# Side-chain replacements in an antibody Fv against a PqqD family protein

The target was a PqqD family protein from the Bacillus cereus group, its residues written here without a prefix: MIEKYQIASHLIMRENDAALFDSSTFQIMKFNPTGFNLLLYLQKKECSFDEYREFANAQGISEEDFSSFFKKCLNQGIILLSKE

The starting Fv, with heavy (H:) and light (L:) chains each numbered sequentially: VH: EVQLQESGPSLVKPSQTLSLTCSVTGDSKSGERWSWIRKFPGNKLEYMGYINGKRITNYHPSLKSRISITRDTSKNQHYLQLSSVTTEDTATYYCANGFMEYWGEGTLVTVSA VL: DIVLTQSPATLSVTPGDSVSLSCRASQSVSFFLHWYQQKSHESPRLLIKYDSFLVSGIPSRFSGSGSGTDFTLSINSVETEDFGMYFCQQTYQRPYTFGGGTKLEIK

The predicted pose of the binder on its target:
Amino acid sequence: MIEKYQIASHLIMRENDAALFDSSTFQIMKFNPTGFNLLLYLQKKECSFDEYREFANAQGISEEDFSSFFKKCLNQGIILLSKE
Amino acid sequence: EVQLQESGPSLVKPSQTLSLTCSVTGDSKSGERWSWIRKFPGNKLEYMGYINGKRITNYHPSLKSRISITRDTSKNQHYLQLSSVTTEDTATYYCANGFMEYWGEGTLVTVSA
Amino acid sequence: DIVLTQSPATLSVTPGDSVSLSCRASQSVSFFLHWYQQKSHESPRLLIKYDSFLVSGIPSRFSGSGSGTDFTLSINSVETEDFGMYFCQQTYQRPYTFGGGTKLEIK
């Protein structure tokens, strides 16, 4: 059975400056356009790691860059295992 | 930071139901998965399953017919029940959070006639 | 189920030695491979998550590397407190599985 992932529910996306607002700490995290587009995709619905990787690859993001992005987001608590 | 502690009987007879409690204290997050893991004699670890904040459970396929994980959110406790035990269920039982960063101290349960 | 095979089963070393512990998966787990230490009469302690991220509070002499099916835990200059069992775990898919462990013991 494959795990699914989602953006942490307390993080609010700000499209005008490619940022996440942490509503629990009032801190802001900024992203480059590529990284922010990956987060926008995941905000729409939870996905498996492989589904998300396939989306990233279709956007021209390398396997290495995607893996680095995903690991950082997991480690920082931006991306979490789905609550379902 | 989260602290977990297992409690329950240390000796259970074959064919009975093993019942354990995990008490959680500290900063626990709503909706987080709560896991049970056991370690057999000979250092073999088995992930038994979890319950999440919506009371959705997932169990190791080999245990599915005998295992039940439940929770009481008002007490910050979750429970393991394993029915129809045999001596092969003798193990140290641990509870842990969903990312297994925090583990209880473990409790040895011996199944013996 | 994804089988994780750890080698060697036992590794006898002198404090100060540097060592590498191997974990091999029966199919790719990408980077969803974690390392635990368990000393006698203690609970497992998470050392490395997602193949290479050192958990806060773990000494920097521990490091992880690998991806896919082949993973390595390295301990640079083993200290007396490092002796015990080491387990790898995959969380790529359910059921989560552990390796059989490597015992690190004093020579």
């Amino acid at each position: 059975m494959i795990e699914k992932y989602q953006i942490a529910s307390h993080l609010i996306m700000r499209e005008n400056d490619a940022a996440l607002f942490d509503s629990s700490t009032f801190q802001i995290m900024k992203f480059n356009p590529t990284g922010f587009n990956l987060l926008l995709y995941l905000q729409k619905k939870e996905c498996s790691f492989d589904e998300y990787r396939e989306f990233a690859n279709a956007q021209g993001i390398s396997e290495e860059d995607f893996s680095s992005f995903f690991k950082k987001c997991l480690n920082q608590g931006i991306i979490l295992l789905s609550k379902e | 930071e989260v602290q977990l502690q297992e409690s329950g009987p240390s000796l259970v007879k074959p064919s009975q139901t093993l019942s354990l409690t995990c008490s959680v204290t500290g900063d626990s997050k709503s909706g987080e998965r709560w896991s049970w893991i056991r370690k057999f004699p000979g250092n073999k670890l088995e992930y038994m399953g979890y319950i999440n904040g919506k009371r959705i459970t997932n169990y190791h396929p080999s245990l599915k017919s005998r295992i039940s994980i439940t929770r009481d959110t008002s007490k910050n406790q979750h429970y393991l029940q394993l029915s129809s035990v045999t001596t092969e269920d003798t193990a140290t039982y641990y509870c842990a959070n969903g990312f297994m960063e925090y583990w209880g101290e473990g409790t040895l349960v011996t199944v013996s006639a | 189920d994804i089988v994780l095979t750890q080698s060697p089963a036992t590794l006898s070393v002198t404090p100060g030695d540097s060592v590498s512990l191997s974990c091999r998966a029966s199919q790719s787990v990408s980077f969803f491979l974690h390392w635990y230490q368990q000393k006698s009469h203690e609970s497992p302690r998470l050392l490395i998550k997602y193949d290479s991220f050192l958990v806060s509070g773990i000494p920097s002499r521990f490091s992880g590397s690998g991806s896919g099916t082949d993973f390595t835990l390295s301990i640079n200059s083993v200290e007396t407190e490092d002796f015990g069992m080491y387990f790898c775990q995959q969380t790529y898919q359910r059921p989560y599985t552990f390796g059989g462990g490597t015992k690190l013991e004093i020579k």

All structures and binding effects described here, however plausible, were computed rather than measured.

## 1. L:D51T

L:D51T left the predicted hold of the binder on the target about as it was, and the starting design remained the running best. In CDR-L2, the aspartate had formed a salt bridge with K71, on a target helix. Threonine made no lasting contact, while H:K54 came to rest against E84. The salt bridge appeared dispensable, at least when another small residue took the position.

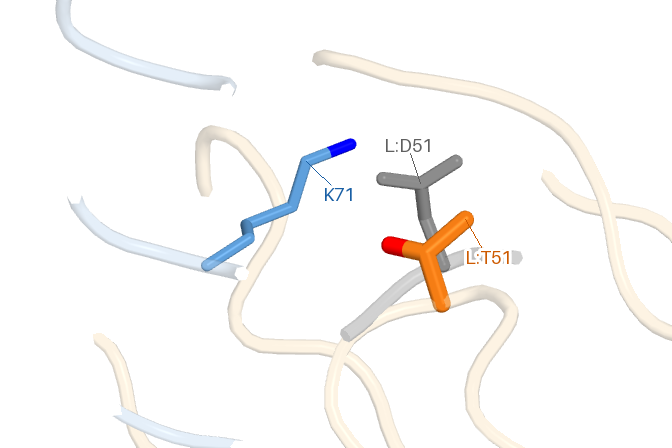
L:D51T beside target K71, with the old side chain in gray, the new one in orange and target residues in blue. These views use one predicted model apiece and draw its polar contacts as dashes; a bond that most other predictions lack is treated as absent in the text.

## 2. L:D51Y

With L:D51Y, predicted binding went down, and the replacement was dropped. The variant could not be placed on the target with confidence, so its contacts were unknown. Since threonine had given up the K71 salt bridge at no evident cost, the bulk of the tyrosine ring was a likelier cause than the missing charge.

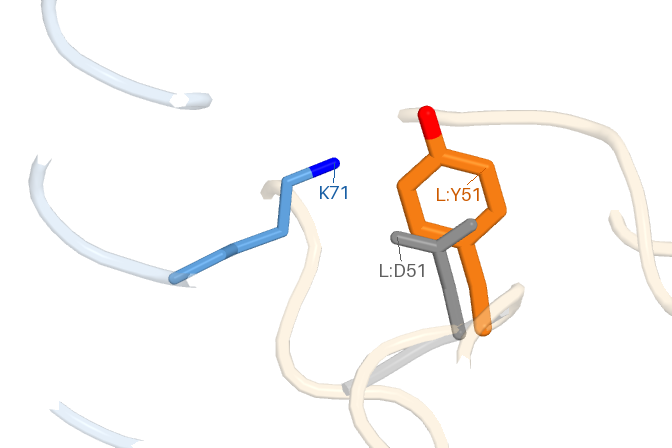
L:D51Y near target K71.

## 3. H:I56W

Modelled binding under H:I56W was essentially preserved, and the running best stood. The CDR-H2 isoleucine had lain against E84, the last residue of the target sequence. Tryptophan found no steady partner, although L:Q93 gained a contact with I2. The isoleucine contact seemed to contribute little, and a larger hydrophobic surface offered no advantage beside this charged chain end.

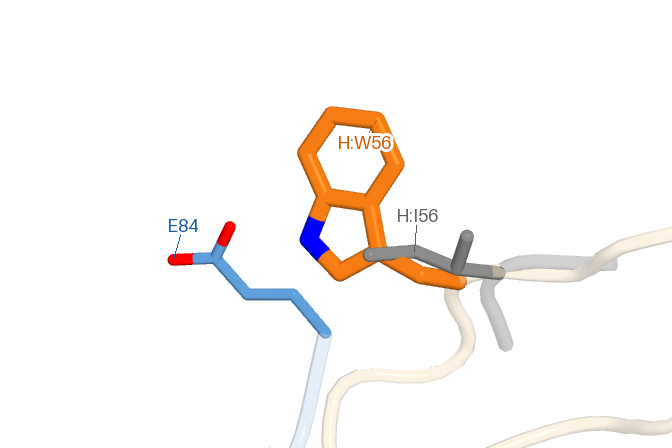
H:I56W near target E84.

## 4. L:S30F

The consequence of L:S30F for complex formation was a large predicted gain, and the variant became the running best. Serine, in CDR-L1, had touched only F49. Phenylalanine kept that contact and reached R53 on the same helix. An aromatic ring can bury surface against both another ring and the long side chain of arginine. It probably enlarged the patch that L:F31 and L:F32 already formed around F49.

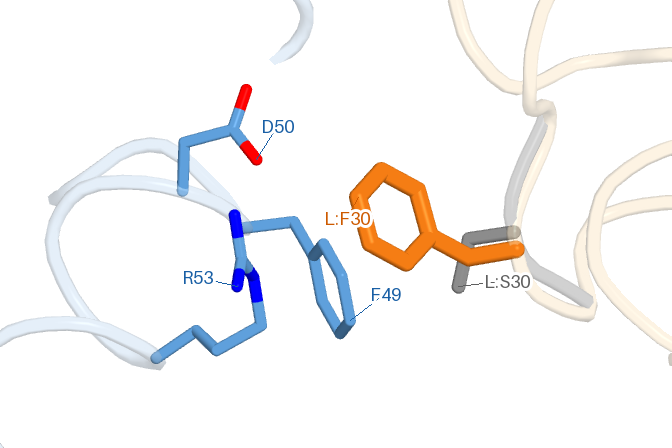
L:S30F with target F49, D50 and R53.

## 5. L:R94K

L:R94K loosened the modelled hold relative to the running best and was not kept. The CDR-L3 arginine had lain along M1 and E3, formed salt bridges with E3 and E84, and shared a backbone hydrogen bond with M1. Lysine retained the packing and the E3 bridge but lost the E84 bridge and the backbone bond; H:R33 also parted from L81. Positive charge alone was apparently insufficient, perhaps because arginine's broad guanidinium group offers more directions for hydrogen bonding.

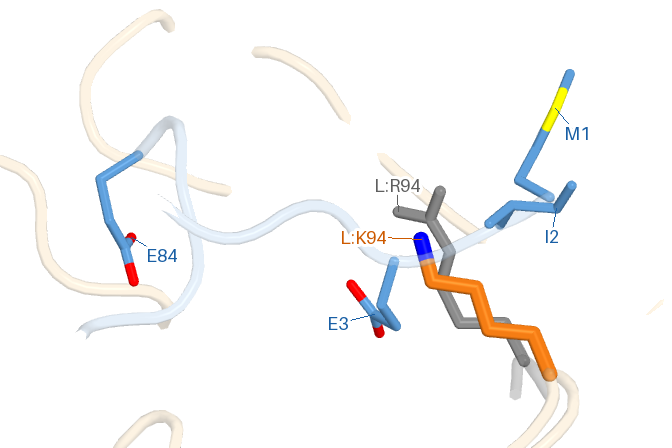
L:R94K with target M1, I2, E3 and E84.

## 6. H:R33P

Predicted binding fell sharply with H:R33P, which was discarded. From CDR-H1, arginine had paired with the carboxylates of E3 and E84 and rested against L81, engaging both ends of the target chain. Proline maintained no contact. It lacks the reach and charge of arginine, and its constrained backbone may also have disturbed the loop.

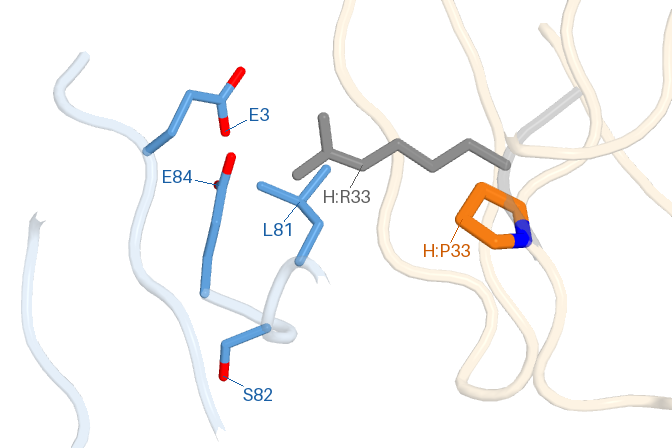
H:R33P with target E3, L81, S82 and E84.

## 7. L:K49Q

Under L:K49Q, binding was predicted to be impaired, so lysine stayed. This framework residue, just before CDR-L2, had donated a hydrogen bond to N75, whereas glutamine made no persistent contact. An amide can also donate hydrogen bonds, but the shorter, neutral side chain may have been a poor substitute at this distance from the helix.

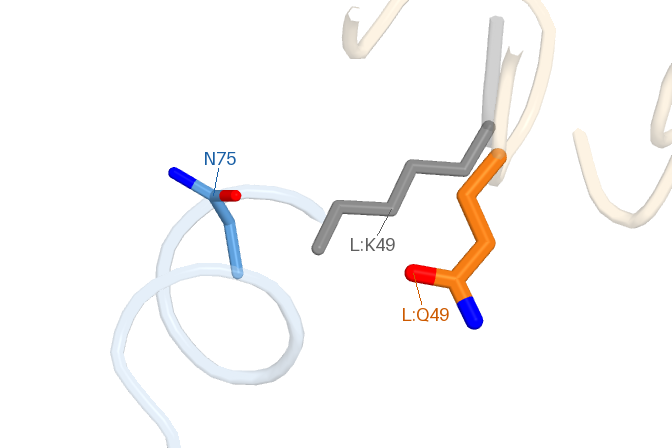
L:K49Q near target N75.

## 8. H:R33N

H:R33N brought a predicted loss in complex formation and was set aside. Asparagine kept neither the salt bridges with E3 and E84 nor the contact with L81. Elsewhere, H:K54 paired with E84 and L:S52 hydrogen-bonded to K71, without making up the deficit. The penalty was milder than with proline, but it suggested that arginine's side chain mattered beyond any effect on the backbone.

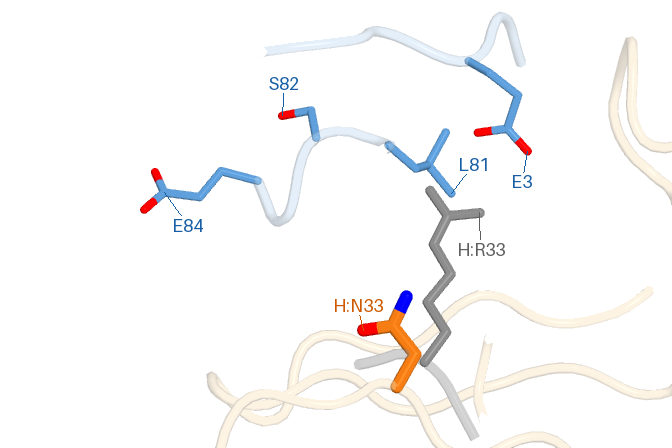
H:R33N with target E3, L81, S82 and E84.

## 9. H:N52S

H:N52S tightened the predicted hold and joined L:S30F in a new running best. Both asparagine and serine at this CDR-H2 position hydrogen-bonded to the backbone of K83. The difference lay nearby, where H:R33 gained a hydrogen bond to the backbone of S82. The smaller side chain may have let the target's tail settle more favorably against the heavy chain.

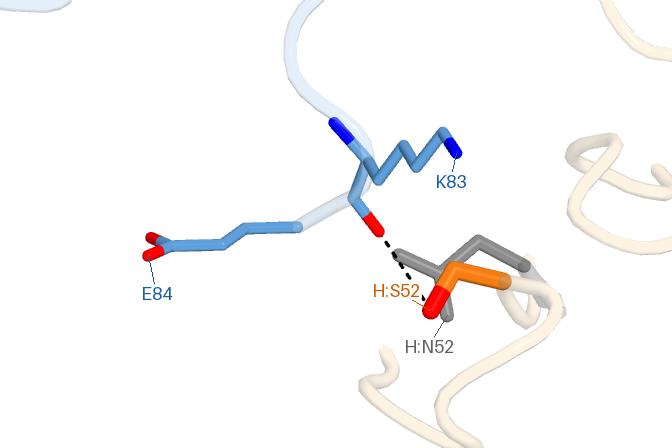
H:N52S with target K83 and E84.

## 10. L:R94L

With L:R94L, computed binding declined, and arginine was retained. Leucine still lay against M1 and E3, but the E3 salt bridge and the backbone bond with M1 disappeared, as did the bond from H:S52 to K83. Packing alone apparently could not replace arginine. Lysine had lost the M1 bond too, suggesting that arginine helped align the loop with the target's amino terminus.

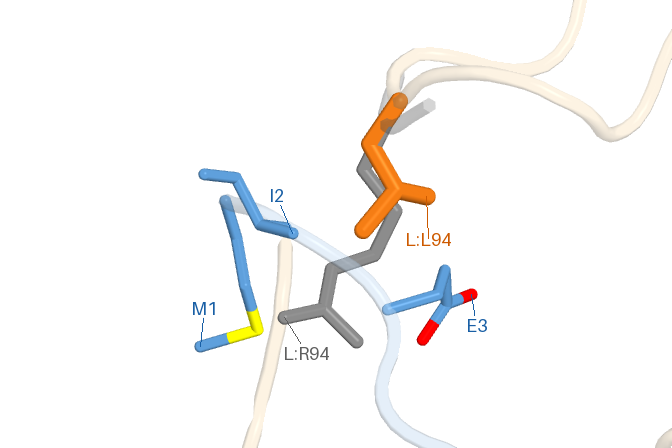
L:R94L with target M1, I2 and E3.

## 11. L:F32L

Predicted binding was largely preserved under L:F32L, which was not carried forward. The CDR-L1 phenylalanine had nestled among Y5, F49 and F70; leucine reached only F49. Its neighbors gained contacts, L:F31 with L74, L:Y50 with K71 and L:Y92 with F49. This hydrophobic patch seemed able to repack around a smaller nonpolar side chain.

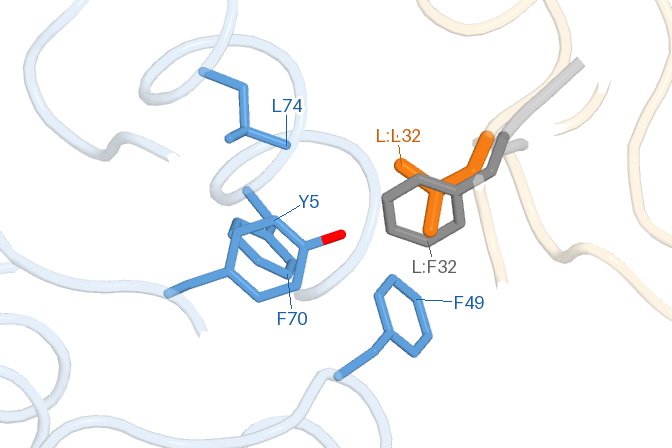
L:F32L with target Y5, F49, F70 and L74.

## 12. L:K49N

For complex formation, L:K49N meant a predicted loss, and the running best was unchanged. Lysine by now only grazed N75. Asparagine made no stable contact, and H:S52 lost its bond to K83. So faint an original contact did not explain the result well. As both amides had been unfavorable, lysine's length or charge may have mattered more than a particular hydrogen bond.

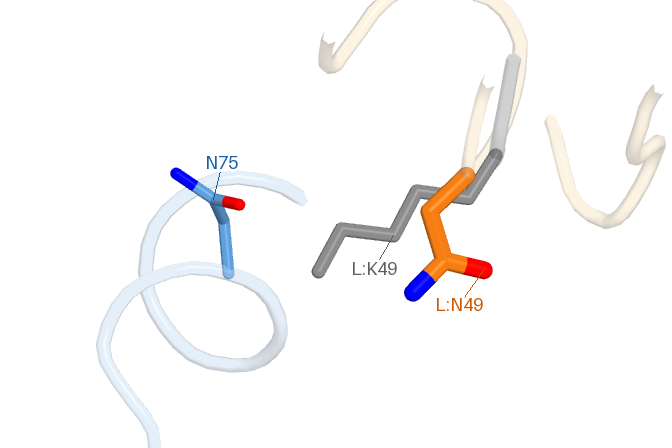
L:K49N near target N75.

## 13. L:Y50R

L:Y50R left the modelled hold far looser and was rejected. The CDR-L2 tyrosine had rested on L74. Arginine kept that contact and added a hydrogen bond to N75, but L:F53 parted from K71. The heavy chain also changed its grip: H:S52 moved its backbone bond from K83 to E84, which H:R33 and H:Y50 engaged as well. The added polar contacts gave no hint of the penalty. Possibly a flexible cation covered L74 less well than a ring and sat poorly near K71.

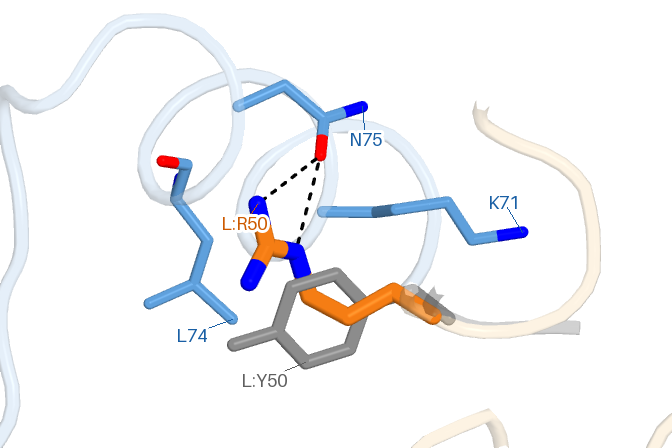
L:Y50R with target K71, L74 and N75.

## 14. H:R33V

Predicted binding dropped steeply with H:R33V, which was not adopted. Valine touched K83 but gave up arginine's salt bridge with E3, contact with L81 and backbone bond to S82. The bonds from H:S52 to K83 and from L:R94 to M1 also vanished. Like proline and asparagine, valine is short and uncharged, supporting the inference that a long cation helped hold the target's two ends against the Fv.

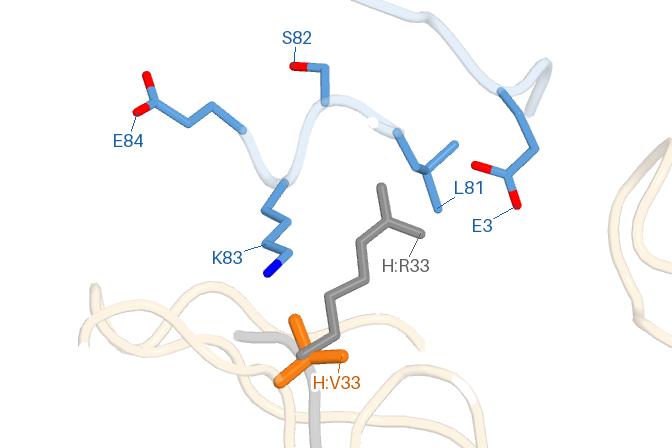
H:R33V with target E3, L81, S82, K83 and E84.

## 15. L:Y92W

Computed binding was severely impaired under L:Y92W, so tyrosine stayed. This CDR-L3 residue had hydrogen-bonded to D50, next to F49. No reliable arrangement of the complex emerged for the variant, leaving the cause uncertain. Tryptophan lacks the terminal hydroxyl, and its wider ring may have crowded the edge of the aromatic patch.

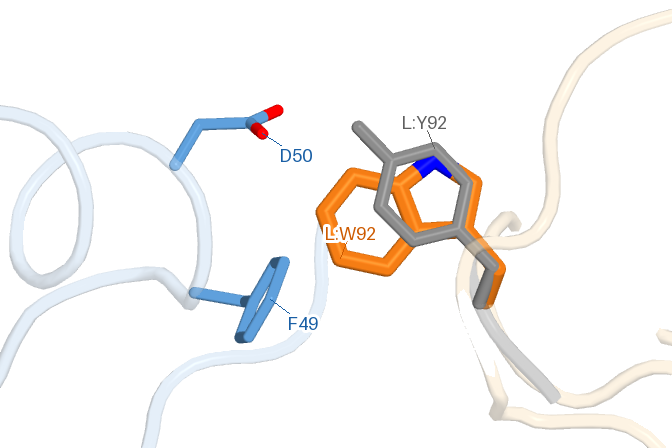
L:Y92W laid onto the earlier design's pose, with target F49 and D50.

## 16. L:S52Q

L:S52Q made no clear difference to predicted complex formation and was not taken up. The CDR-L2 serine had merely brushed K71, while the longer glutamine hydrogen-bonded to it. H:R33, H:Y50 and L:R94 gained polar contacts with E84, and H:S52 lost its bond to K83. As in step 1, a polar link to K71 seemed worth little, perhaps because water competes well for a lysine's tip.

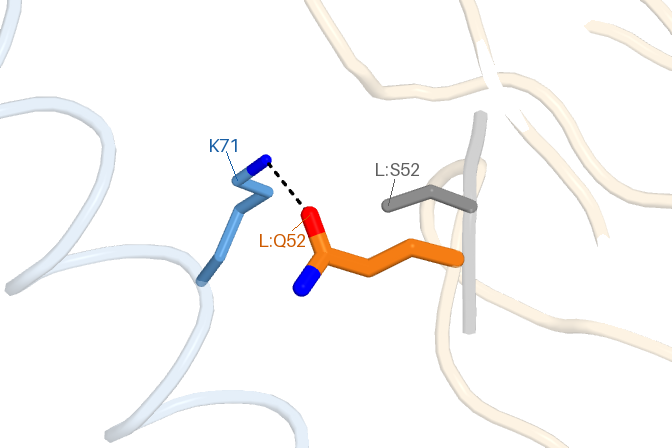
L:S52Q beside target K71.

## 17. L:Y92N

L:Y92N weakened the predicted hold, and the running best remained in place. Asparagine lost the hydrogen bond to D50 and made only a glancing contact with E3. L:F30 came against D50 and L:S52 bonded to K71, while H:S52 released K83. Taken with the tryptophan result, this suggested that tyrosine suited the site by presenting a hydroxyl at the end of a ring of suitable length.

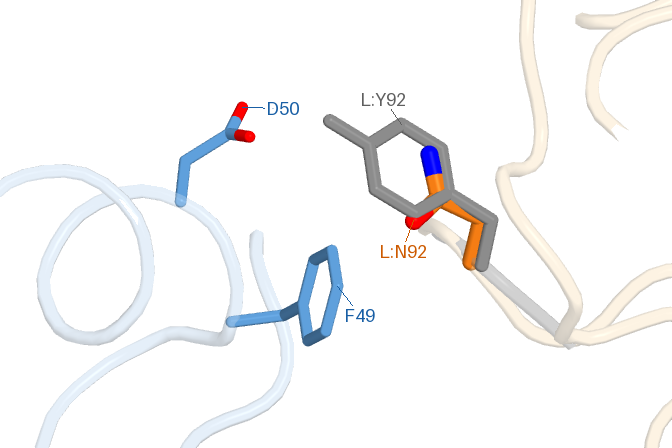
L:Y92N with target F49 and D50.

## The resulting design

The best design overall carried L:S30F/H:N52S. Its interface was modelled with confidence, and it was predicted to bind far better than the starting Fv.

Its sequence was: VH: EVQLQESGPSLVKPSQTLSLTCSVTGDSKSGERWSWIRKFPGNKLEYMGYISGKRITNYHPSLKSRISITRDTSKNQHYLQLSSVTTEDTATYYCANGFMEYWGEGTLVTVSA VL: DIVLTQSPATLSVTPGDSVSLSCRASQSVFFFLHWYQQKSHESPRLLIKYDSFLVSGIPSRFSGSGSGTDFTLSINSVETEDFGMYFCQQTYQRPYTFGGGTKLEIK

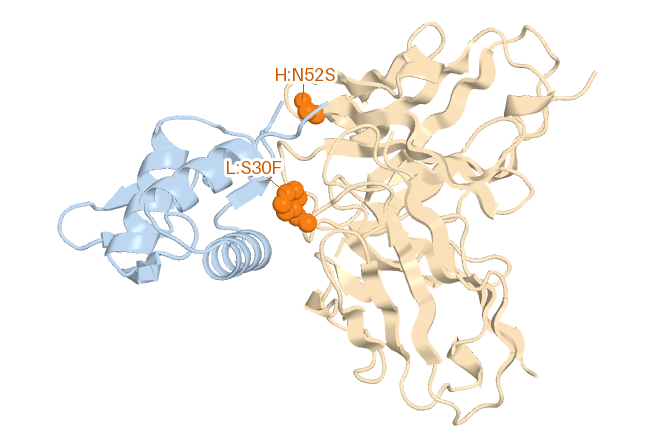
The whole final complex, with the target in pale blue, the binder in pale orange and the side chains of L:S30F/H:N52S as orange spheres.

## What the target favored in a binder

On the target's helical face, the predictions favored aromatic cover. Phenylalanine at L:30, spanning F49 and R53, gave the largest predicted gain, and tyrosine at L:50 was much preferred to arginine over L74. L:F31 and L:F53 extended this cover but were never varied, while L:32 accepted leucine. Tyrosine was favored at L:92, where it reached D50, and lysine at L:49, near N75.

At the target's chain ends, the predictions favored arginine at both H:33 and L:94, paired with E3 and accompanied by backbone bonds to S82 and M1, respectively. Even lysine fell short at L:94. A small hydrogen-bonding residue, serine, was preferred at H:52 beside the K83 backbone.

The predictions argued against short, uncharged residues at H:33, amides at L:49, a bulky ring at L:51, and tryptophan or asparagine at L:92. Extra polar contacts with K71 or E84 were no dependable route to stronger predicted binding.